User: The target is small ribosomal subunit protein uS9.

Target sequence: MPSKGPLQSVQVFGRKKTATAVAHCKRGNGLIKVNGRPLEMIEPRTLQYKLLEPVLLLGKERFAGVDIRVRVKGGGHVAQIYAIRQSISKALVAYYQKYVDEASKKEIKDILIQYDRTLLVADPRRCESKKFGGPGARARYQKSYR

Starting minibinder sequence: GVEEFRRLMEINKELVLDAIGDFLEFYPGISIEDIVQMLSNLFRGIKDSIAGDEAESEEELEEMAEIFEVILADFRAEAIEQIREYRSQ

Backbone model:
Amino acid sequence: MPSKGPLQSVQVFGRKKTATAVAHCKRGNGLIKVNGRPLEMIEPRTLQYKLLEPVLLLGKERFAGVDIRVRVKGGGHVAQIYAIRQSISKALVAYYQKYVDEASKKEIKDILIQYDRTLLVADPRRCESKKFGGPGARARYQKSYR
Amino acid sequence: GVEEFRRLMEINKELVLDAIGDFLEFYPGISIEDIVQMLSNLFRGIKDSIAGDEAESEEELEEMAEIFEVILADFRAEAIEQIREYRSQ
């Protein structure tokens, strides 16, 4: 139905230092592109494996049902790679949470976190709620050493 | 600080605007209002993340919020214009 049925998509972002990557994920056929280019063309080639980690860990089957397009700006080449890989990982988790089920989403999230927490978050002990905005959220982060 | 926040927000405004074409290719029939709202929500999330890293005081947070609202209004106007131009093709 044009009014509600076929639009299954999520939008997320990943960040590393001053680099930001935004990801659009929708129901699809396994397409993944970054800045209009296939993952294979993203430089530096020596970090290509970092970009592939979410796909290799979760298997092509879990990505076969989605298309993901990423745009990235800011920071340096290494920071951008980390931002991109974070955005792809977050996009799949968010898509499964919204359009599949919580059990499948938890399985995917656990696999990613077990391998490398930076695929989803910088600190796994941090709660996602209310980290941003307001003095309380900033105070918690900046006062963690106090 | 505030100046670094402003610089990063202008970069990220361009980033989200660049993504419009990719999104429209996926969903050519989606309403302009829905697209702009989705992208505005994404942009606000990015703002909250950057402000959380850059602010050193409550005063800076308030200034950043004022700066963001100006940038957001500009973003929304530009996004609407780009979507209309895309669809006139």
């Amino acid at each position: 139905m044009p009014s509600k049925g076929p639009l299954q998509s999520v939008q997320v972002f990943g960040r590393k230092k001053t680099a930001t990557a935004v990801a659009h994920c929708k129901r699809g056929n396994g397409l993944i592109k970054v800045n209009g280019r296939p993952l294979e063309m993203i430089e530096p080639r020596t970090l290509q494996y970092k970009l592939l980690e979410p796909v290799l860990l979760l298997g092509k089957e879990r990505f076969a049902g989605v298309d993901i397009r990423v745009r990235v700006k800011g920071g340096g080449h290494v920071a951008q790679i980390y931002a991109i890989r974070q955005s792809i990982s977050k996009a799949l988790v968010a898509y499964y949470q919204k359009y599949v089920d919580e059990a499948s989403k938890k399985e995917i999230k656990d696999i990613l976190i077990q391998y490398d927490r930076t695929l989803l978050v910088a600190d796994p002990r941090r709660c996602e709620s209310k980290k941003f905005g307001g003095p309380g959220a900033r105070a918690r982060y900046q006062k963690s050493y106090r | 600080g505030v100046e670094e926040f402003r610089r990063l927000m202008e970069i990220n405004k361009e980033l989200v605007l660049d993504a419009i074409g990719d999104f429209l290719e996926f969903y050519p029939g989606i309403s302009i209002e829905d697209i702009v709202q989705m992208l505005s929500n994404l942009f606000r999330g990015i703002k909250d993340s950057i402000a959380g890293d850059e602010a050193e005081s409550e005063e800076e947070l308030e200034e950043m919020a004022e700066i963001f609202e100006v940038i957001l209004a500009d973003f929304r106007a530009e996004a609407i214009e780009q979507i209309r131009e895309y669809r006139s093709q």

Advisor: All structures and effects described here are computed, not measured in experiments.

User: What does Glu4Leu do to the starting binder?

Advisor: It greatly reduces predicted binding. Glu4, in the binder's first helix, only grazes target Thr18, and with leucine there the complex cannot be modelled reliably. So faint a contact does not explain so large a loss.

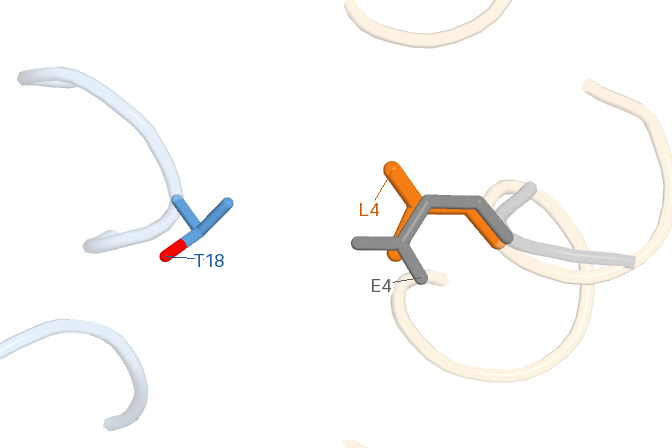
Glu4Leu overlaid on the baseline pose near target Thr18, with the old side chain gray, the new one orange and target residues blue. The close-ups each come from a single predicted structure, whose polar contacts are dashed; the text follows the consensus of the predictions, so the two can differ.

User: What about Leu42Asn with Ile46Phe?

Advisor: Predicted binding is sharply reduced. In the binder's second helix, Leu42 rests against target Gln11, Val12, Phe13 and Val22, while Ile46 meets target Phe13 and Thr20. The variant has no dependable placement. A polar amide and a bulky ring may each fit this largely nonpolar strand surface poorly, but their effects cannot be separated.

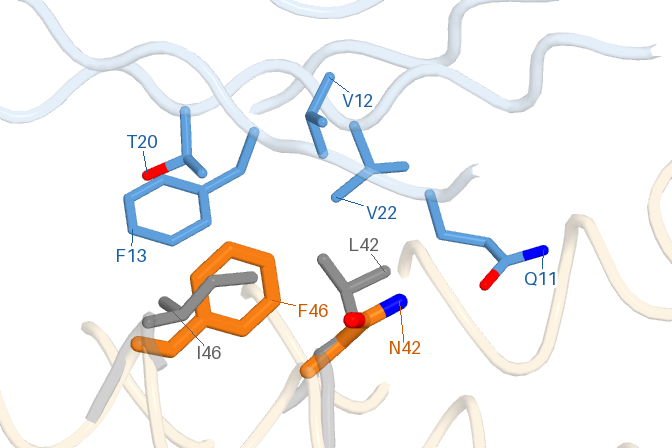
Leu42Asn and Ile46Phe overlaid on the baseline pose, with target Gln11, Val12, Phe13, Thr20 and Val22.

User: And Leu15Met with Asp48Asn?

Advisor: The pair strongly reduces predicted binding. Leu15, in the binder's first helix, nestles among target Thr20, Val22, Arg71, Val72 and Lys73, whereas Asp48 in the second has no consistent partner. The new contacts are uncertain. Flexible methionine may fill the site less well than branched leucine, though the lost charge could also matter.

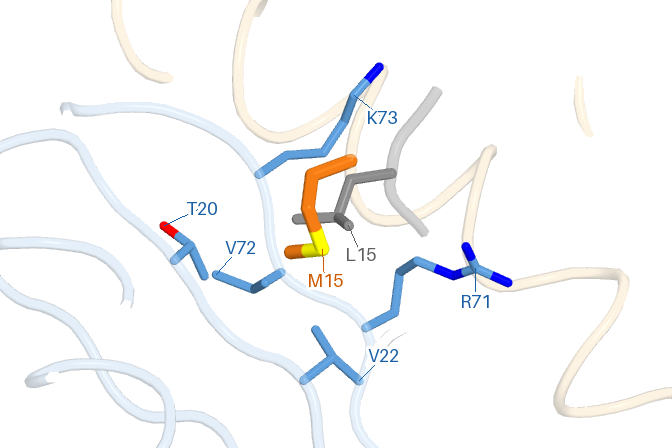
Leu15Met among target Thr20, Val22, Arg71, Val72 and Lys73.

User: How does Glu14Gln fare?

Advisor: Predicted binding is greatly reduced. Glu14, in the binder's first helix, just brushes target Lys73, and the glutamine design finds no convincing position. Since glutamine keeps the size but drops the charge, longer-range attraction to this basic surface may be involved.

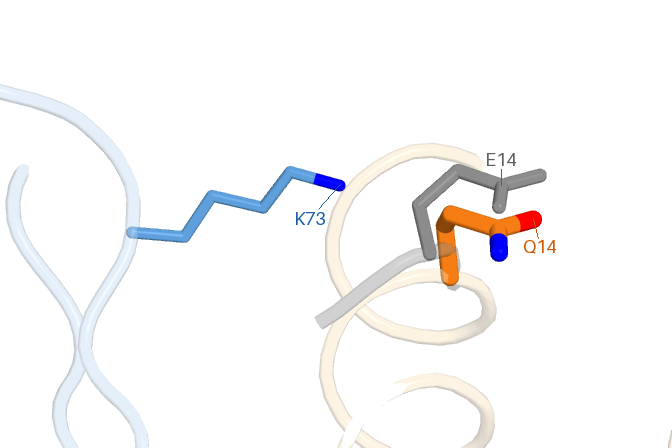
Glu14Gln beside target Lys73.

User: What happens with Leu15Arg and Glu25Trp?

Advisor: There is a large reduction in predicted binding. Arginine puts a positive charge where binder Leu15 lies against target Arg71 and Lys73, and tryptophan removes the acid through which Glu25, further along the same helix, pairs with target Arg69. Either could be harmful, and there is no trustworthy model of the new contacts.

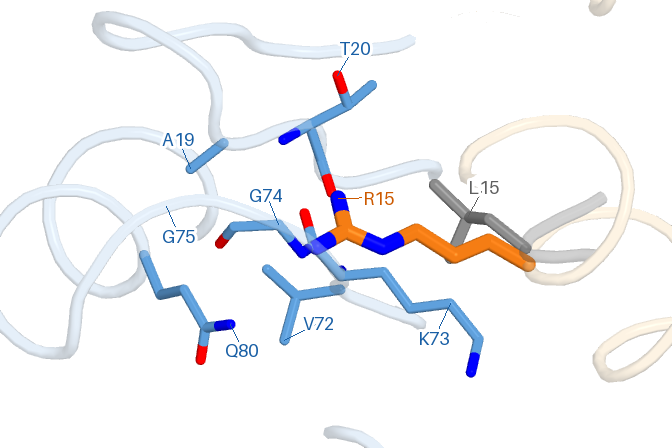
Leu15Arg overlaid on the baseline pose, near target Thr20, Val72, Lys73 and Gly74.

User: And Glu25Arg alone?

Advisor: Predicted binding is again much reduced. The binder gives up its salt bridge to target Arg69, and no clear arrangement emerges. Repulsion between the two arginines is a plausible cause. The starting sequence remains the baseline.

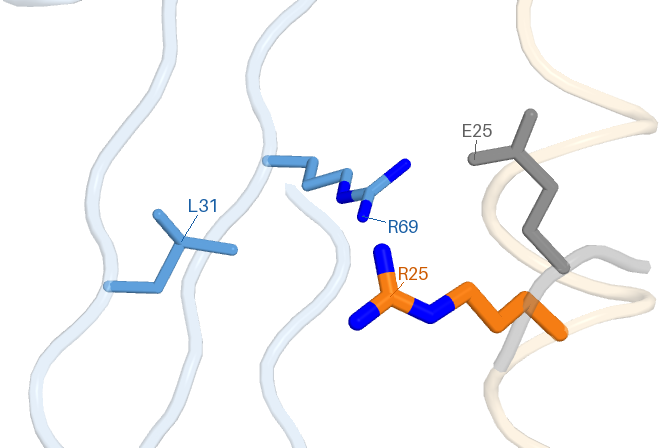
Glu25Arg overlaid on the baseline pose, with target Leu31 and Arg69.

User: What do Asp18Glu and Ile30Val do together?

Advisor: They improve predicted binding, and both enter the baseline. In the binder's first helix, Glu18 keeps the salt bridge that aspartate makes with target Lys73. In the following loop, Ile30 leans on target Leu7, which the smaller valine hardly reaches. The longer acid may meet the lysine more comfortably, but neither substitution is tested alone.

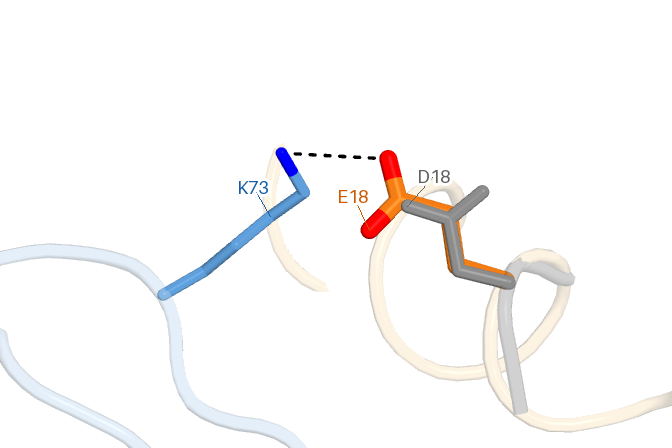
Asp18Glu beside target Lys73.

User: From that baseline, what about Asp22Glu with Glu25Tyr?

Advisor: Predicted binding is heavily reduced. Both positions lie in the binder's first helix. Residue 22 keeps its salt bridge to target Arg71, but its packing shifts from target Arg69 to His24 and Arg71. Binder Tyr25 lies against target Lys26, replacing glutamate's bridge to Arg69. Both substitutions thus withdraw from that arginine, which may account for the loss.

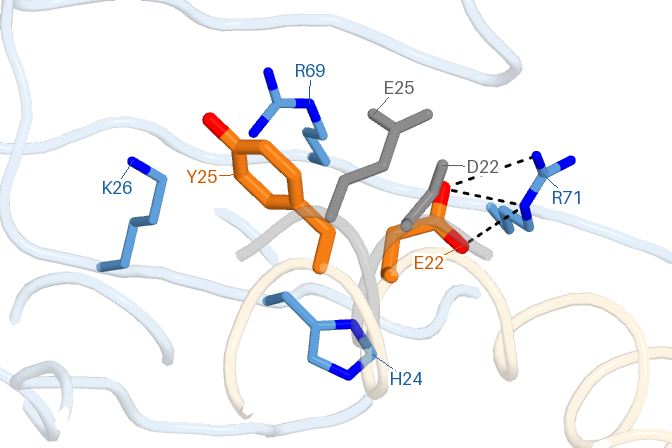
Asp22Glu and Glu25Tyr with target His24, Lys26, Arg69 and Arg71.

User: What is the effect of Tyr27Phe?

Advisor: It reduces predicted binding severely. Tyr27, in the loop after the binder's first helix, sits against target Leu7 and Ser9, while the phenylalanine design cannot be placed with confidence. Only the hydroxyl is removed, which suggests that a polar tip matters near the serine.

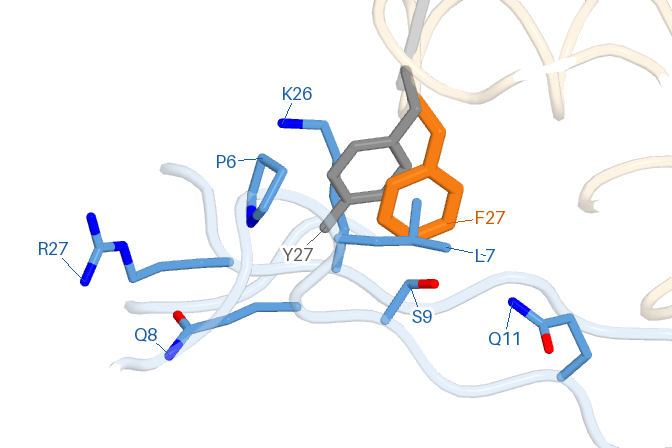
Tyr27Phe overlaid on the baseline pose, near target Leu7, Ser9, Gln11 and Lys26.

User: How about Leu42Ile with Ser57Leu?

Advisor: Predicted binding is essentially unchanged, so the baseline stays. Binder Ile42 retains leucine's contacts with target Gln11 and Val22 but loses Val12 and Phe13. Binder loop residue 57 has no lasting contact in either form. Another aliphatic side chain of the same size appears tolerable at 42.

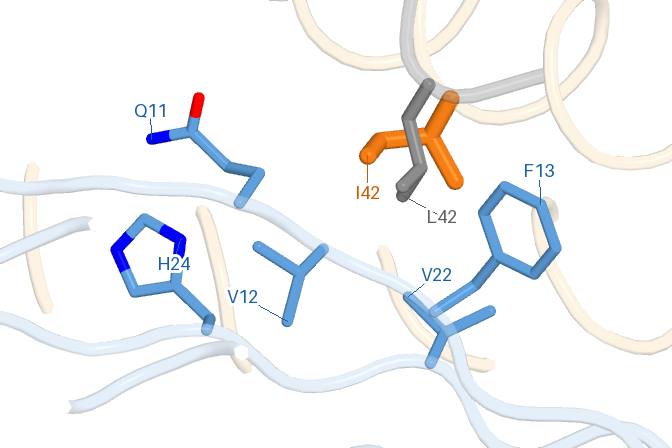
Leu42Ile with target Gln11, Val12, Phe13, Val22 and His24.

User: And Asn12Trp?

Advisor: This design shows greatly reduced predicted binding. Asn12, in the binder's first helix, fits against target Thr20 and hydrogen-bonds to it. With tryptophan the binding geometry is unresolved, probably because the ring is too large for this close polar contact.

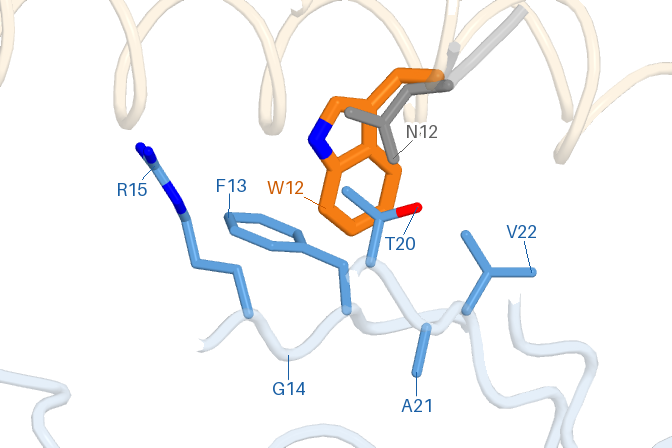
Asn12Trp near target Phe13, Arg15, Thr20 and Val22.

User: What does Leu42Lys give?

Advisor: A steep reduction in predicted binding. Leucine's packing against target Gln11, Val12, Phe13 and Val22 gives way to an uncertain complex. Burying a charge on this mostly hydrophobic patch is likely to be costly.

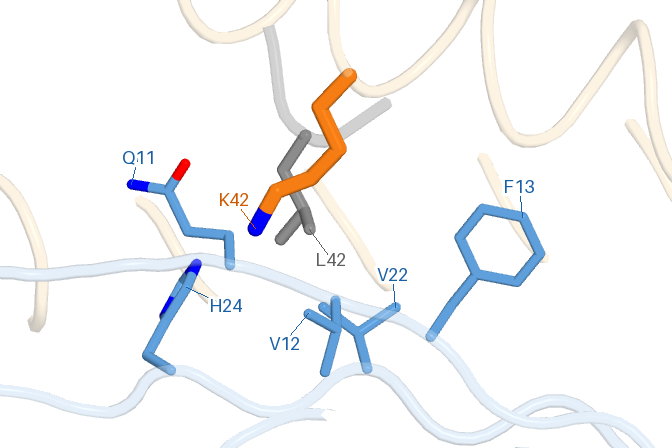
Leu42Lys facing target Gln11, Val12, Phe13 and Val22.

User: What about Leu15Phe with Gly45Ser?

Advisor: Predicted binding is reduced by a wide margin. Binder Phe15 touches the same target residues as leucine, and Ser45 in the second helix settles against target Phe13, which glycine only skims. However, binder Ile11 loses its packing with target Lys73, as do binder Asn12 and Ile46 with target Thr20. Added bulk at either position may prop these neighbours away.

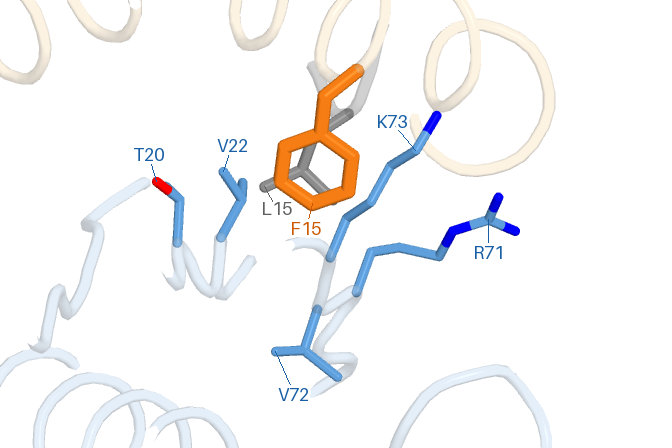
Leu15Phe among target Thr20, Val22, Arg71, Val72 and Lys73.

User: How do Asn12Asp and Asp53Ser fare?

Advisor: They leave predicted binding about the same and are not carried forward. Binder Asp12, similar in shape to asparagine, preserves the packing and hydrogen bond with target Thr20. In the second helix, Ser53 scarcely reaches target Arg15, where aspartate forms a salt bridge, and binder Phe26 loses contact with target His24. Those contacts may be dispensable, or the new charge at 12 may compensate.

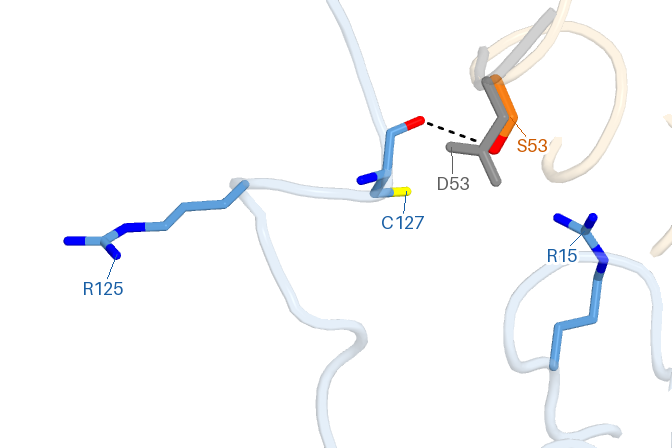
Asp53Ser with target Arg15, Arg125 and Cys127.

User: And Leu8Phe with Ser49Gly?

Advisor: Together they greatly reduce predicted binding. Leu8, in the binder's first helix, contacts target Thr18, while Ser49 in the second touches target Phe13 and hydrogen-bonds to Arg15. The variant's placement is unreliable. Glycine removes the hydroxyl and may loosen the helix, and phenylalanine may crowd its site, so the cause stays open.

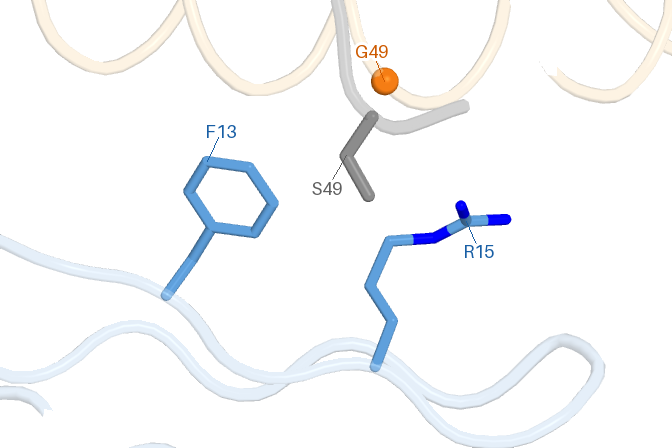
Ser49Gly beside target Phe13 and Arg15.

User: What happens with Glu56Asn?

Advisor: Predicted binding is reduced. Glu56, in a binder loop, makes glancing contact with target Gly133, and asparagine has no regular partner. The distant bridge from binder Glu25 to target Arg69 also disappears. Losing negative charge may contribute, but the local contacts explain little.

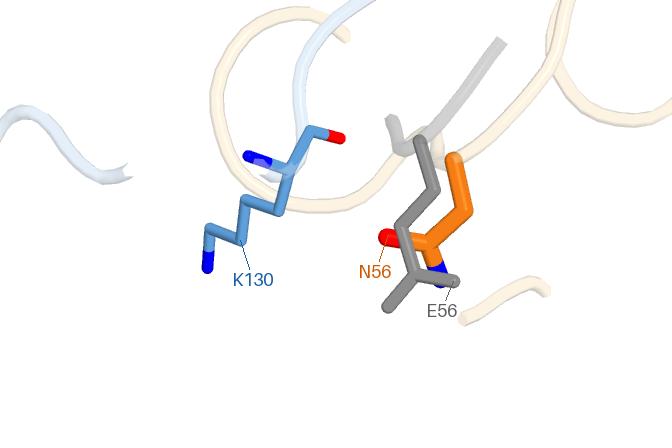
Glu56Asn near target Lys130.

User: What about Phe26Asp?

Advisor: Predicted binding is improved, and this design becomes the baseline. At the end of the binder's first helix, Phe26 lies against target His24, Lys26 and Arg69. Aspartate still contacts the lysine and forms a salt bridge with the arginine. A complementary charge seems to suit this basic patch better than an aromatic ring.

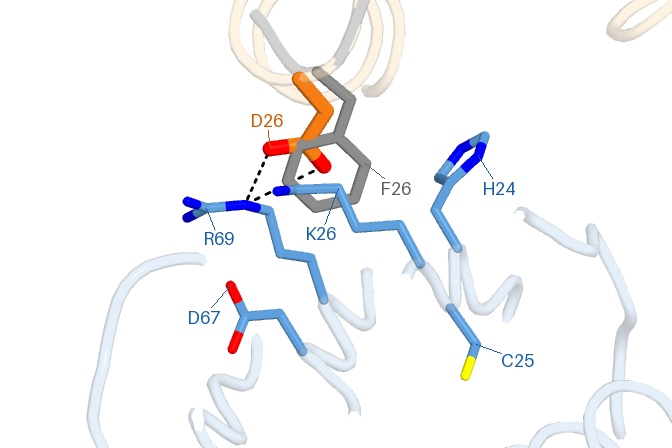
Phe26Asp with target His24, Lys26, Asp67 and Arg69.

User: How does Leu42Glu compare with that baseline?

Advisor: Its predicted binding is drastically reduced. Where binder Leu42 covers target Gln11, Val12, Phe13 and Val22, glutamate yields no credible arrangement. With both charges faring badly here, the likely requirement is a nonpolar side chain.

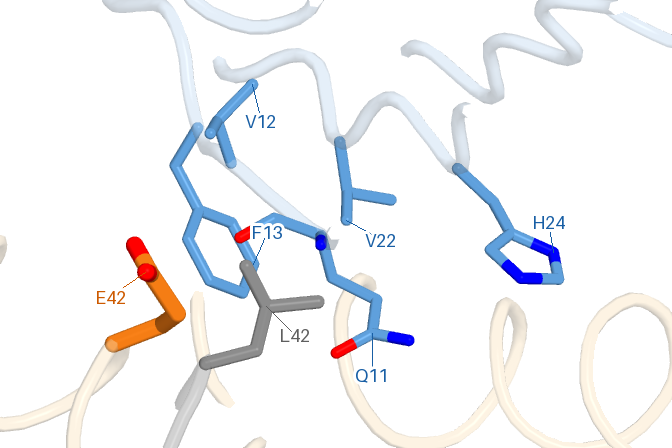
Leu42Glu facing target Gln11, Val12, Phe13 and Val22.

User: And Leu39Tyr?

Advisor: It improves predicted binding and is kept. Leu39, in the binder's second helix, has no stable contact, but the longer tyrosine reaches target Gln11. Binder Glu18 and Asp22 gain packing against target Arg71, binder Phe23 shifts from target Gln11 to Leu7, and binder Tyr27 loses a hydrogen bond to target Ser9. The benefit may come from both the new contact and this resettling.

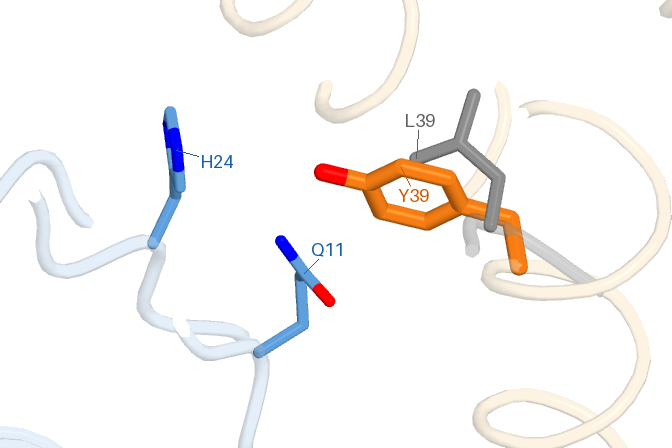
Leu39Tyr with target Gln11 and His24.

User: Which design ranks highest overall?

Advisor: The one carrying Asp18Glu, Phe26Asp, Ile30Val and Leu39Tyr. Its predicted binding is greatly improved over the start, and its interface is modelled with confidence.

Its sequence is: GVEEFRRLMEINKELVLEAIGDFLEDYPGVSIEDIVQMYSNLFRGIKDSIAGDEAESEEELEEMAEIFEVILADFRAEAIEQIREYRSQ

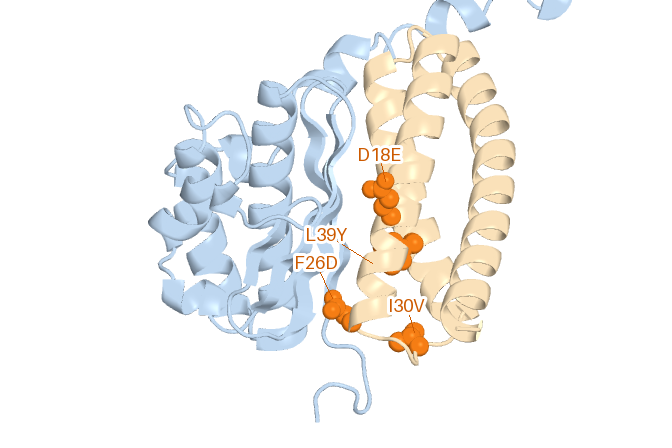
The whole final complex, with the target pale blue, the binder pale orange and side chains that differ from the start as orange spheres.

User: What does this target want from a binder?

Advisor: The predictions favor a snug aliphatic centre, with binder Leu15, Leu42 and Ile46 covering the target strands around Phe13, Thr20 and Val22. Isoleucine appears acceptable at 42.

Along the first helix they favor acids facing the target's basic residues: binder Glu14 and Glu18 near target Lys73, Asp22 at target Arg71, and Asp26 at target Arg69, which binder Glu25 engages in earlier designs. They also favor a small hydrogen-bonding residue at binder position 12 and tyrosines at 27 and 39. In the final model, binder Ser49 and Asp53 hold target Arg15, and binder Gly52, Asp53 and Ala55 make backbone hydrogen bonds with target Lys130, though no design isolates their value.

The predictions argue against either charge at binder position 42, a large ring at 12, arginine at 25, removing the hydroxyl at 27, and neutralising the glutamates at 4, 14 and 56. Replacing Leu15 also looks risky, although every design that does so carries a second substitution.